User: The target is a glutaredoxin from Bacillales, and the binder is a nanobody.
Target: MQQVVFYTREKCQLCEDAKQILNLLQDDYLFEVVEKDIESSDEWTEKYGLMIPVIEIDGEIVQYGQIDPFTVSKRLQQKS
Starting binder: EVQLVESGGGLVQAGGSLRLSCVASGIILDPFMVAWYRQPPGNERDWVATILAGVPFYADSVKGRFTVSRDNAKNTLYLQMNSLEPEDTATYYCWDGAAQIWGQGTLVTVSS

Structure prediction before any mutation:
Amino acid sequence: MQQVVFYTREKCQLCEDAKQILNLLQDDYLFEVVEKDIESSDEWTEKYGLMIPVIEIDGEIVQYGQIDPFTVSKRLQQKS
Amino acid sequence: EVQLVESGGGLVQAGGSLRLSCVASGIILDPFMVAWYRQPPGNERDWVATILAGVPFYADSVKGRFTVSRDNAKNTLYLQMNSLEPEDTATYYCWDGAAQIWGQGTLVTVSS
């Protein structure tokens, strides 16, 4: 099953929007969401703290900050 | 023939409003995902708004000013644009998720 890695944190409106988009995409696409709270890792906070939310698939950043459903869905349609 | 046809574009003064329409023919607009994009002159195509599973999402640059909606009985996607700024000048395209096709675009020019 394809994994979508979702770097996020609490008290982040863009992250809440992105989470809702991912949940709705699961209605039509088979993938699991692996949430990673950046505040649990100094490394992730340093790397992603000014970018969140970050959507990563197969080790590649698909989109960050403002997440639109079309860009994510196009990447999900590609066989990885 | 399957196509999406945008209309409603034109010249408008800053602060004005326009309503764009996108009528689908040959298909039923995707009940799951439909969207508006825009391409400013000399720039890449930018996301504007999406209806995903009945829920609207907006780019930050248009939140509070633009409203996306659909009328399934008319097989039409709408974009209501209020408080237009010169930076909104672009060709606006609709997109259908099931057919994965774009319309031909409708030009919106916002003058100061």
């Amino acid at each position: 099953m394809q994994q979508v890695v979702f770097y996020t944190r609490e008290k982040c409106q863009l992250c809440e929007d992105a989470k809702q988009i991912l949940n709705l995409l699961q209605d039509d696409y088979l993938f699991e969401v692996v949430e990673k709270d950046i505040e649990s890792s100094d490394e992730w906070t340093e790397k992603y703290g000014l970018m969140i939310p970050v959507i990563e698939i197969d080790g590649e950043i698909v989109q960050y900050g403002q997440i639109d459903p079309f860009t994510v869905s196009k990447r999900l349609q590609q066989k990885s | 023939e399957v196509q999406l046809v945008e209309s409603g574009g034109g010249l408008v003064q800053a602060g004005g409003s326009l309503r764009l329409s996108c009528v689908a023919s040959g298909i039923i607009l995707d009940p799951f995902m439909v969207a508006w994009y825009r391409q400013p002159p000399g720039n890449e195509r930018d996301w504007v708004a999406t209806i995903l599973a009945g829920v609207p999402f907006y780019a930050d640059s248009v939140k509070g000013r633009f409203t996306v909606s659909r009328d399934n009985a008319k097989n039409t996607l709408y974009l209501q644009m209020n408080s237009l700024e010169p930076e909104d000048t672009a060709t606006y395209y609709c997109w259908d998720g099931a057919a994965q096709i774009w319309g031909q675009g409708t030009l919106v020019t916002v003058s100061s």
What are the structures and outcomes we'll discuss based on?

Advisor: All of them are computed. Nobody has measured affinity here, so each verdict on binding is a prediction.

User: The first variant combines Phe32 to Trp, in the first binding loop, with Phe57 to Met and Ala59 to Tyr in the second. Phe32 packs against the target's Leu25 and Asp28, Phe57 covers Gln20, Ile21 and Leu24, and Ala59 only grazes Gln66. Where is it predicted to stand relative to the starting design?

Advisor: Far behind it, so the starting design remains the current lead. The model finds no trustworthy placement for the variant, so there are no new contacts to read. Trp is bulkier than Phe and Met is not aromatic, so either could disturb the fit, but the three mutations can't be separated.

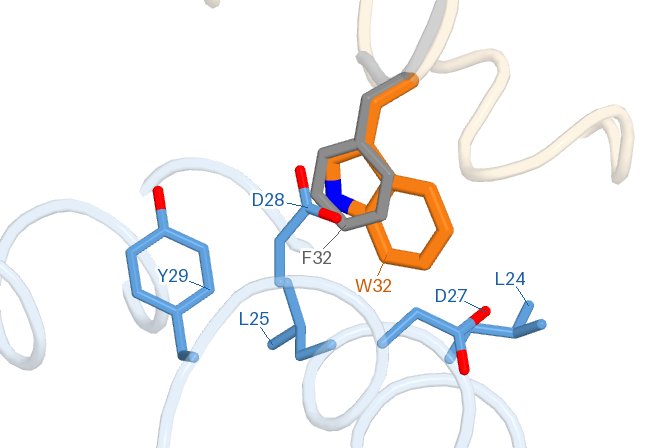
Phe32 to Trp, with the old side chain in gray, the new one in orange and target residues Leu24, Leu25, Asp27, Asp28 and Tyr29 in blue, the variant being laid onto the earlier design's pose. Throughout, dashed lines are the polar contacts of just the one model drawn; a bond that most other predictions lack is treated as absent in the text.

User: Next, Phe32 to Val, Thr50 to Met and Trp95 to Val. Thr50, in the second loop, touches Pro69, and Trp95, in the third, lies against Phe70. Does this hurt predicted binding?

Advisor: Yes, the prediction drops a long way, and the lead stays as it was. Again the modelled complex is too uncertain to give contacts. Two aromatic side chains shrink to Val at once, which probably strips away hydrophobic surface, though Met50 may contribute too.

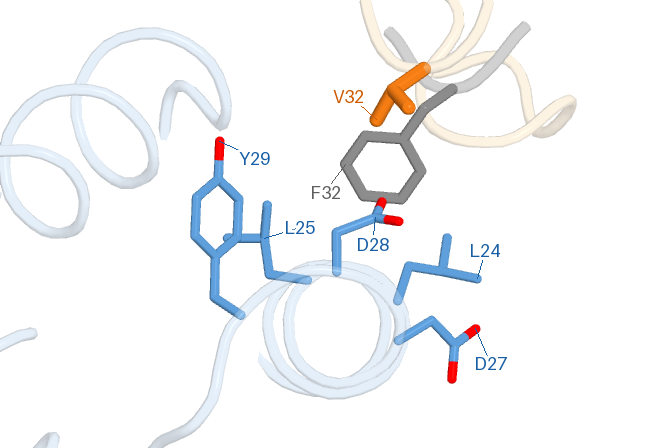
Phe32 to Val in the triple variant, near target residues Leu24, Leu25, Asp27, Asp28 and Tyr29.

User: Now Phe32 to Val alone, removing the ring that sits on Leu25 and Asp28. I need a binder at least as good as the current lead. Is this one predicted to clear that bar?

Advisor: No, it is predicted to fall short, though by less than the triple variant. No dependable pose emerges. With a single mutation, the loss belongs to position 32: Val is smaller and has no ring, so it likely covers less of the target.

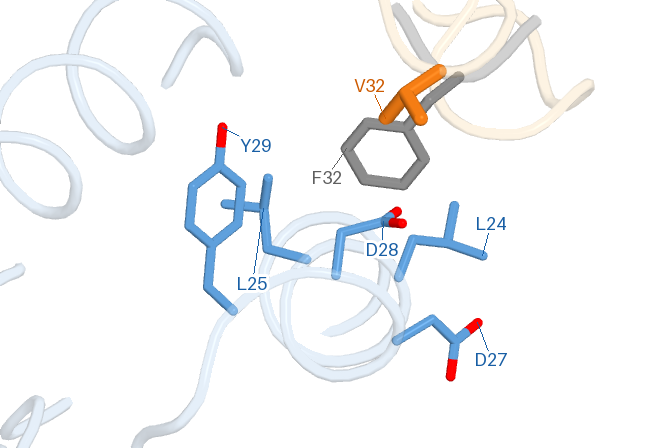
Phe32 to Val as a single mutation, near target residues Leu24, Leu25, Asp27, Asp28 and Tyr29.

User: Met33 to Leu is also a single mutation. Met33 is in the first loop and rests on Pro69. Choose one label for its predicted effect: beneficial, detrimental or neutral.

Advisor: Detrimental, by a plain margin, and the lead is unchanged. The interface can't be modelled with confidence. Leu is as greasy as Met but branched and less flexible, so shape may matter here more than hydrophobicity.

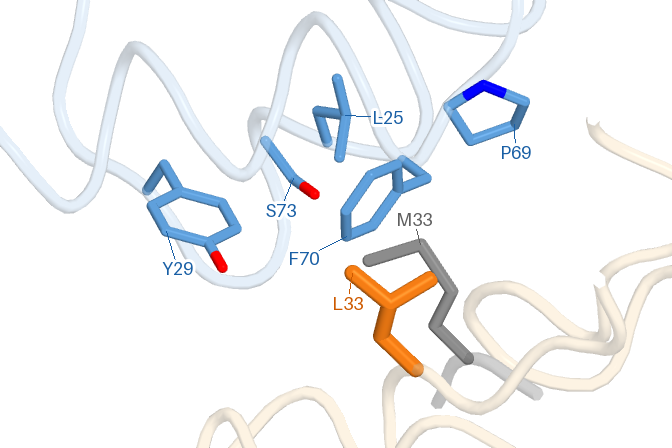
Met33 to Leu, near target residues Leu25, Tyr29, Pro69, Phe70 and Ser73.

User: Three second-loop mutations come together: Leu52 to Tyr, Ala53 to Leu and Tyr58 to Phe. Leu52 packs on Ile21, Leu24, Leu25 and Pro69, Ala53 on Leu24, and Tyr58 makes marginal contact with Gln66. Claim: this variant and the current lead are predicted to bind about equally. True or false?

Advisor: False; the variant is predicted to bind far worse, and it is set aside. The model doesn't commit to a binding arrangement. Positions 52 and 53 both gain bulk over the same greasy patch, so crowding is a fair guess, but no single mutation can be blamed.

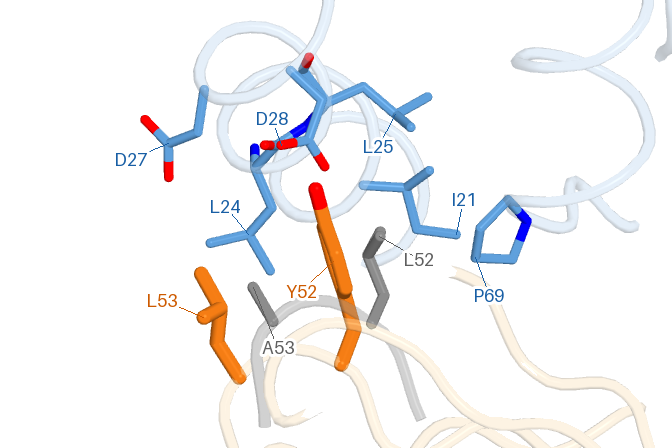
Leu52 to Tyr and Ala53 to Leu, near target residues Ile21, Leu24, Leu25, Asp27, Asp28 and Pro69.

User: Next, Phe32 to Tyr, Phe57 to Trp and Ala59 to Ser. Phe32 still sits on Leu25 and Asp28, Phe57 on Gln20, Ile21 and Leu24, and Ala59 at the edge of Gln66. Where does the prediction put it against the current lead?

Advisor: Far behind, so nothing carries forward. No clear pose is available. Tyr and Trp keep the aromatic character but change size and polarity, which suggests that a ring alone may not be enough at these positions.

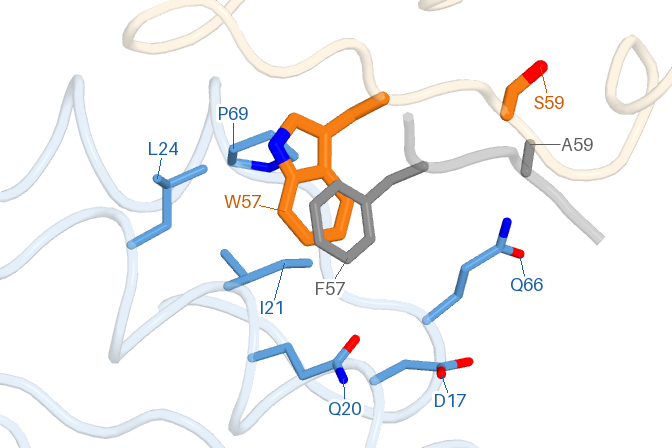
Phe57 to Trp and Ala59 to Ser, near target residues Asp17, Gln20, Ile21, Leu24, Gln66 and Pro69.

User: Trp95 to Phe is a single mutation in the third loop, where Trp95 packs on Phe70. Does it hurt predicted binding?

Advisor: No, it is predicted to help by a large margin, and Phe95 joins the current lead. Phe95 still packs on Phe70, and Met33 now reaches Phe70 too. Tyr37 and Trp102 give up their packing there, while Tyr37 packs on Asp68. A smaller ring probably makes room for this rearrangement.

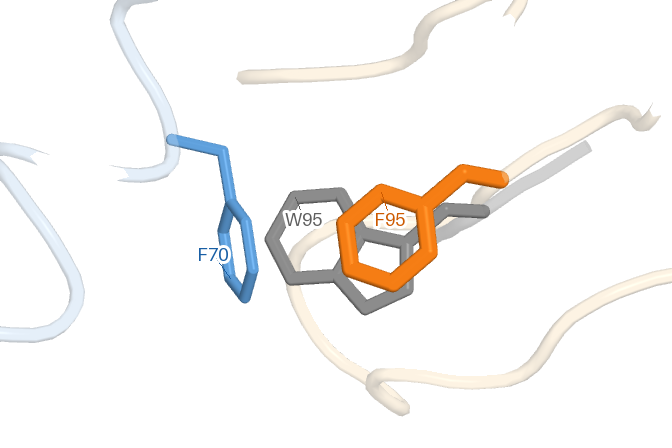
Trp95 to Phe, near target residue Phe70.

User: With Phe95 in place, Met33 touches Pro69 and Phe70. Does Met33 to Trp, on its own, meet the bar set by the current lead?

Advisor: No, it is predicted to fall far short. The complex loses its reliable pose. Trp is much larger and more rigid than Met, so it may simply not fit.

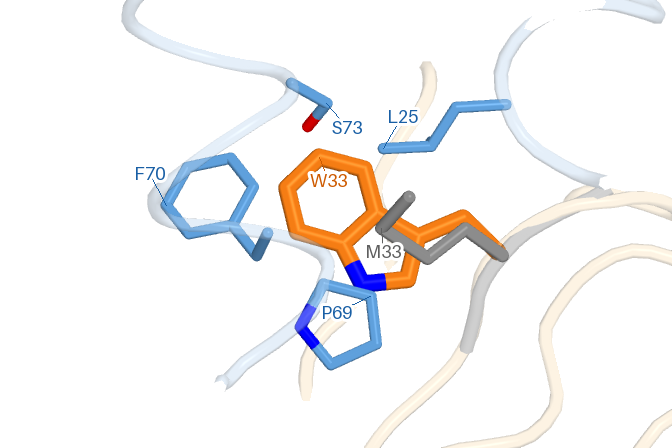
Met33 to Trp, laid onto the earlier design's pose, near target residues Leu25, Pro69, Phe70 and Ser73.

User: Now Phe32 to Glu, Leu52 to Val and Ala53 to Ile. They replace the contacts with Leu25 and Asp28, with Ile21, Leu24, Leu25 and Pro69, and with Leu24, respectively. Beneficial, detrimental or neutral, by prediction?

Advisor: Detrimental, and strongly so; the lead stands. No contacts can be read with confidence. Glu32 would bring a negative charge to a spot beside the target's Asp28, a likely source of repulsion, but the other two mutations may share the cost.

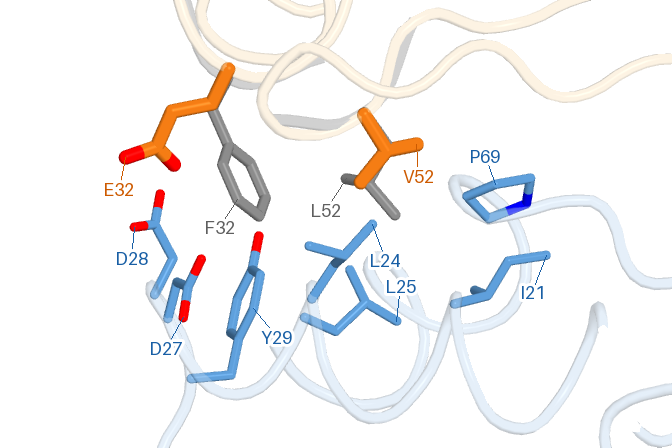
Phe32 to Glu and Leu52 to Val, laid onto the earlier design's pose, near target residues Ile21, Leu24, Leu25, Asp27, Asp28, Tyr29 and Pro69.

User: Met33 to Leu returns, joined by Leu52 to Ile and Val55 to Ile. Met33 touches Pro69 and Phe70, Leu52 covers Ile21, Leu24, Leu25 and Pro69, and Val55 packs on Leu24. True or false: it is predicted to bind about as well as the current lead?

Advisor: False; it is predicted to bind far worse. The pose is again unreliable. All three replacements are hydrophobic, so greasiness is retained and the details of side-chain shape are the likelier problem. Leu33 was also unfavorable alone, in the starting design.

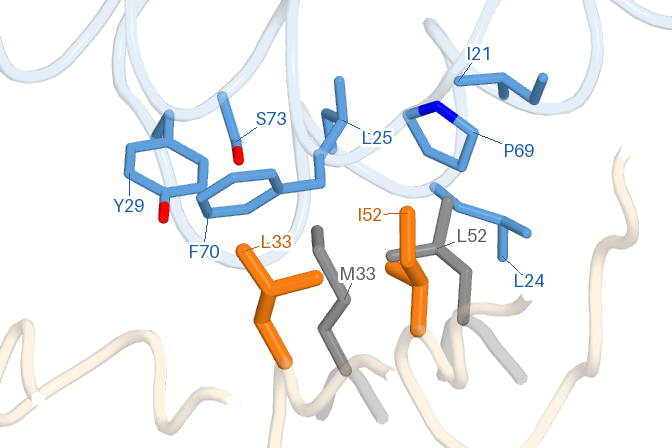
Leu52 to Ile and Met33 to Leu, near target residues Ile21, Leu24, Leu25, Tyr29, Pro69, Phe70 and Ser73.

User: Leu52 to Phe, Phe57 to Tyr and Tyr58 to Trp come next. Leu52 has the same four partners, Phe57 covers Gln20, Ile21 and Leu24, and Tyr58 just reaches Gln66. Where is this variant predicted to stand?

Advisor: Far behind the current lead, which is kept. The model gives no firm placement. Three neighboring side chains change size or polarity together, so a disrupted fit is plausible, without a single culprit.

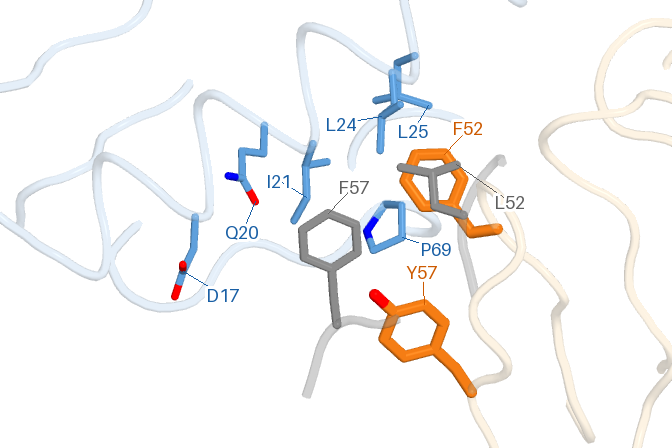
Leu52 to Phe and Phe57 to Tyr, near target residues Asp17, Gln20, Ile21, Leu24, Leu25 and Pro69.

User: Consider Phe32 to Leu, Ala53 to Arg and Ala98 to Gly. Phe32 touches Leu25 and Asp28, Ala53 touches Leu24, and Ala98, in the third loop, has no steady contact. Does the trio hurt predicted binding?

Advisor: No, it is predicted to help, and all three mutations carry forward. Leu32 keeps only Asp28, and Trp47 loses Gln66, but Arg53 packs on Asp27 and forms a salt bridge with Asp28. Placing a positive charge by these acidic residues is the likeliest gain, though the trio was never split.

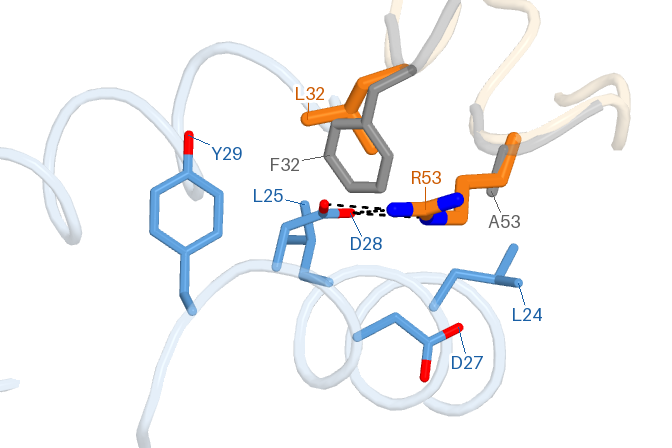
Phe32 to Leu and Ala53 to Arg, near target residues Leu24, Leu25, Asp27, Asp28 and Tyr29.

User: From that lead, take Arg53 to Lys, Ala59 to Gln and Phe95 to Tyr. Arg53 holds Asp27 and Asp28, Ala59 skims Gln66, and Phe95 packs on Phe70. Does it match the current lead by prediction?

Advisor: No, it falls far short. Yet Lys53 forms salt bridges with both Asp27 and Asp28 and packs on Leu24, Gln59 still skims Gln66, and Tyr95 stays on Phe70. Ala35 gains contact with Phe70 as Gln100 loses it. These contacts don't explain so large a drop.

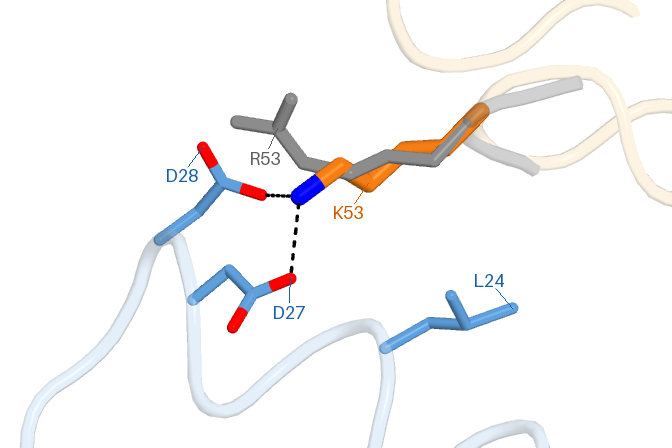
Arg53 to Lys, near target residues Leu24, Asp27 and Asp28.

User: Next, Asp30 to Ser, Leu32 to Phe and Ala59 to His. Asp30, in the first loop, has no steady contact, Leu32 packs on Asp28, and Ala59 barely meets Gln66. Which label fits the prediction?

Advisor: Beneficial, and all three join the current lead. Phe32 recovers Leu25 while keeping Asp28, His59 packs on Gln66, and Asp60 gains a hydrogen bond to Gln66. Arg53 loses its packing on Asp27 but keeps the salt bridge with Asp28. The larger side chains at 32 and 59 probably add coverage, while Ser30's share is unknown.

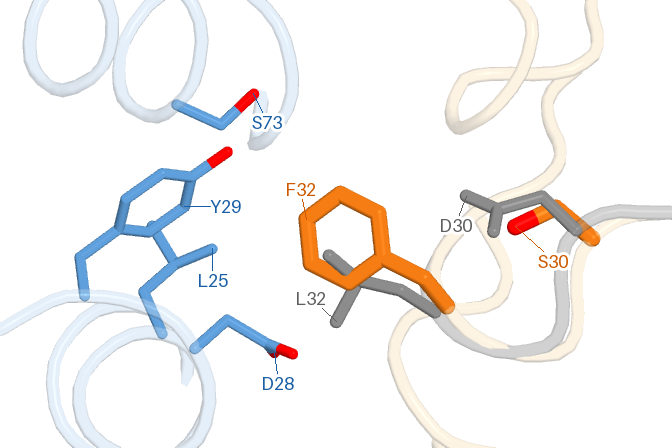
Leu32 to Phe and Asp30 to Ser, near target residues Leu25, Asp28, Tyr29 and Ser73.

User: Gly97 to Ala is a single mutation in the third loop, where Gly97 lightly touches Phe70. True or false: it and the current lead are predicted to bind about equally?

Advisor: True, about equally, so the lead keeps Gly97. Ala97 packs more fully on Phe70, but one extra methyl group apparently adds little.

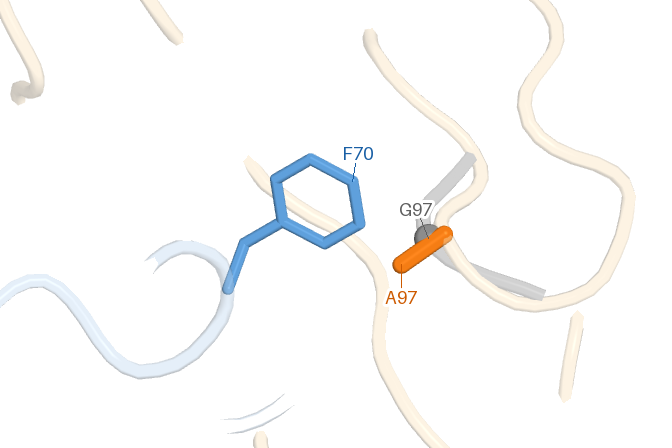
Gly97 to Ala, near target residue Phe70.

User: Now Phe57 to Tyr, Phe95 to Ile and Gly97 to Asp. Phe57 now covers Asp17, Gln20, Ile21 and Leu24, Phe95 packs on Phe70, and Gly97 lightly touches it. Where does this stand by prediction?

Advisor: Far behind the current lead. Even so, Tyr57 hydrogen-bonds to Gln20 and packs on Pro69, though it loses Asp17; Ile95 stays on Phe70; and Asp97 hydrogen-bonds to Gln77. Tyr37 loses its packing on Asp68, and Gln100 its packing on Phe70. Losing the ring at 95 may matter, but the contact list alone doesn't account for the result.

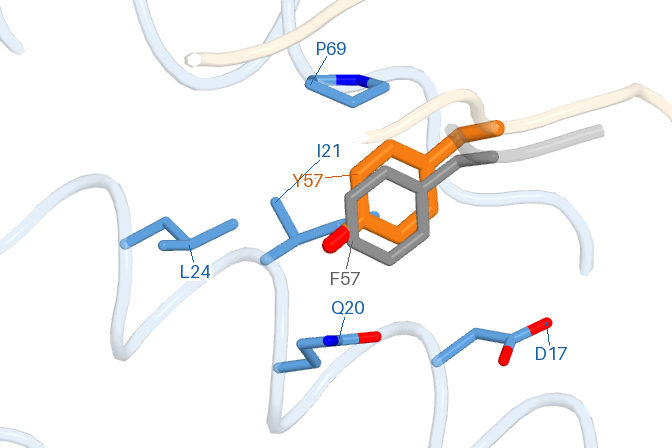
Phe57 to Tyr, near target residues Asp17, Gln20, Ile21, Leu24 and Pro69.

User: The last variant has Arg53 to Ser, Val55 to Ile and Phe57 to His. Arg53 pairs with Asp28, Val55 packs on Leu24, and Phe57 covers Asp17, Gln20, Ile21 and Leu24. Does it hurt predicted binding?

Advisor: Yes, severely, and no believable pose remains. Ser53 can't replace Arg's charge beside Asp28, and His57 is more polar than Phe over a largely greasy patch. Either could contribute.

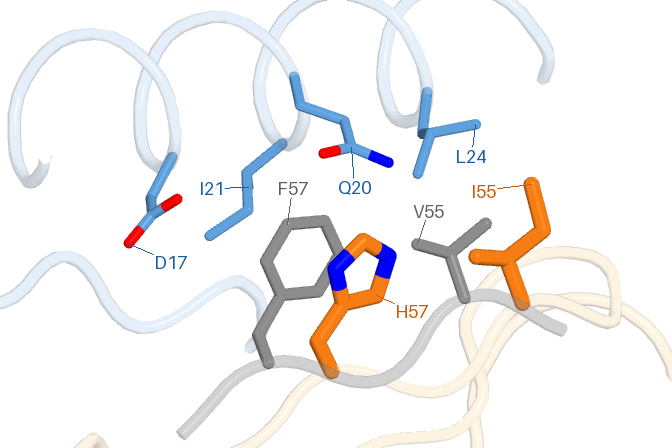
Phe57 to His and Val55 to Ile, near target residues Asp17, Gln20, Ile21 and Leu24.

User: Which design finishes as the best, and how does it differ from the start?

Advisor: It is the lead from the Ser30, Phe32 and His59 variant, predicted to be far better than the start. It carries Asp30 to Ser, Ala53 to Arg, Ala59 to His, Trp95 to Phe and Ala98 to Gly, with Phe32 restored.
Final binder: EVQLVESGGGLVQAGGSLRLSCVASGIILSPFMVAWYRQPPGNERDWVATILRGVPFYHDSVKGRFTVSRDNAKNTLYLQMNSLEPEDTATYYCFDGGAQIWGQGTLVTVSS

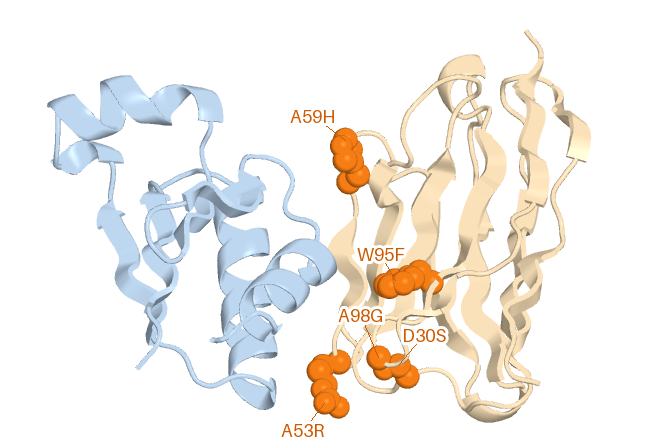
The whole final complex, with the target in pale blue, the binder in pale orange and the side chains that differ from the start as orange spheres.

User: So what does this target want from a binder?

Advisor: The predictions favor a greasy core flanked by positive charge. Phe32, Leu52, Val55 and Phe57 cover the helix patch around Ile21, Leu24 and Leu25. Keep Phe at 32: Val alone is unfavorable, while Leu appears only in a mixed variant that improves. Leu52, Val55 and Phe57 are best left alone, though their replacements were tested only in combinations.

Met33 and Phe95 serve Pro69 and Phe70. Met33 tolerates neither Leu nor Trp, each tested alone. At 95, Phe clearly beats Trp; Val, Tyr and Ile appear only in losing combinations.

At the acidic edge, Lys63 pairs with Asp17 and Arg53 with Asp28. Arg is the favored choice at 53, but Lys makes similar contacts in a losing trio, so charge alone isn't a guarantee. Avoid adding negative charge near Asp28. His59 and Asp60 engage Gln66, and Tyr37 hydrogen-bonds to Asp68; His59's own contribution remains unproven. Gly97 can become Ala without predicted gain or loss.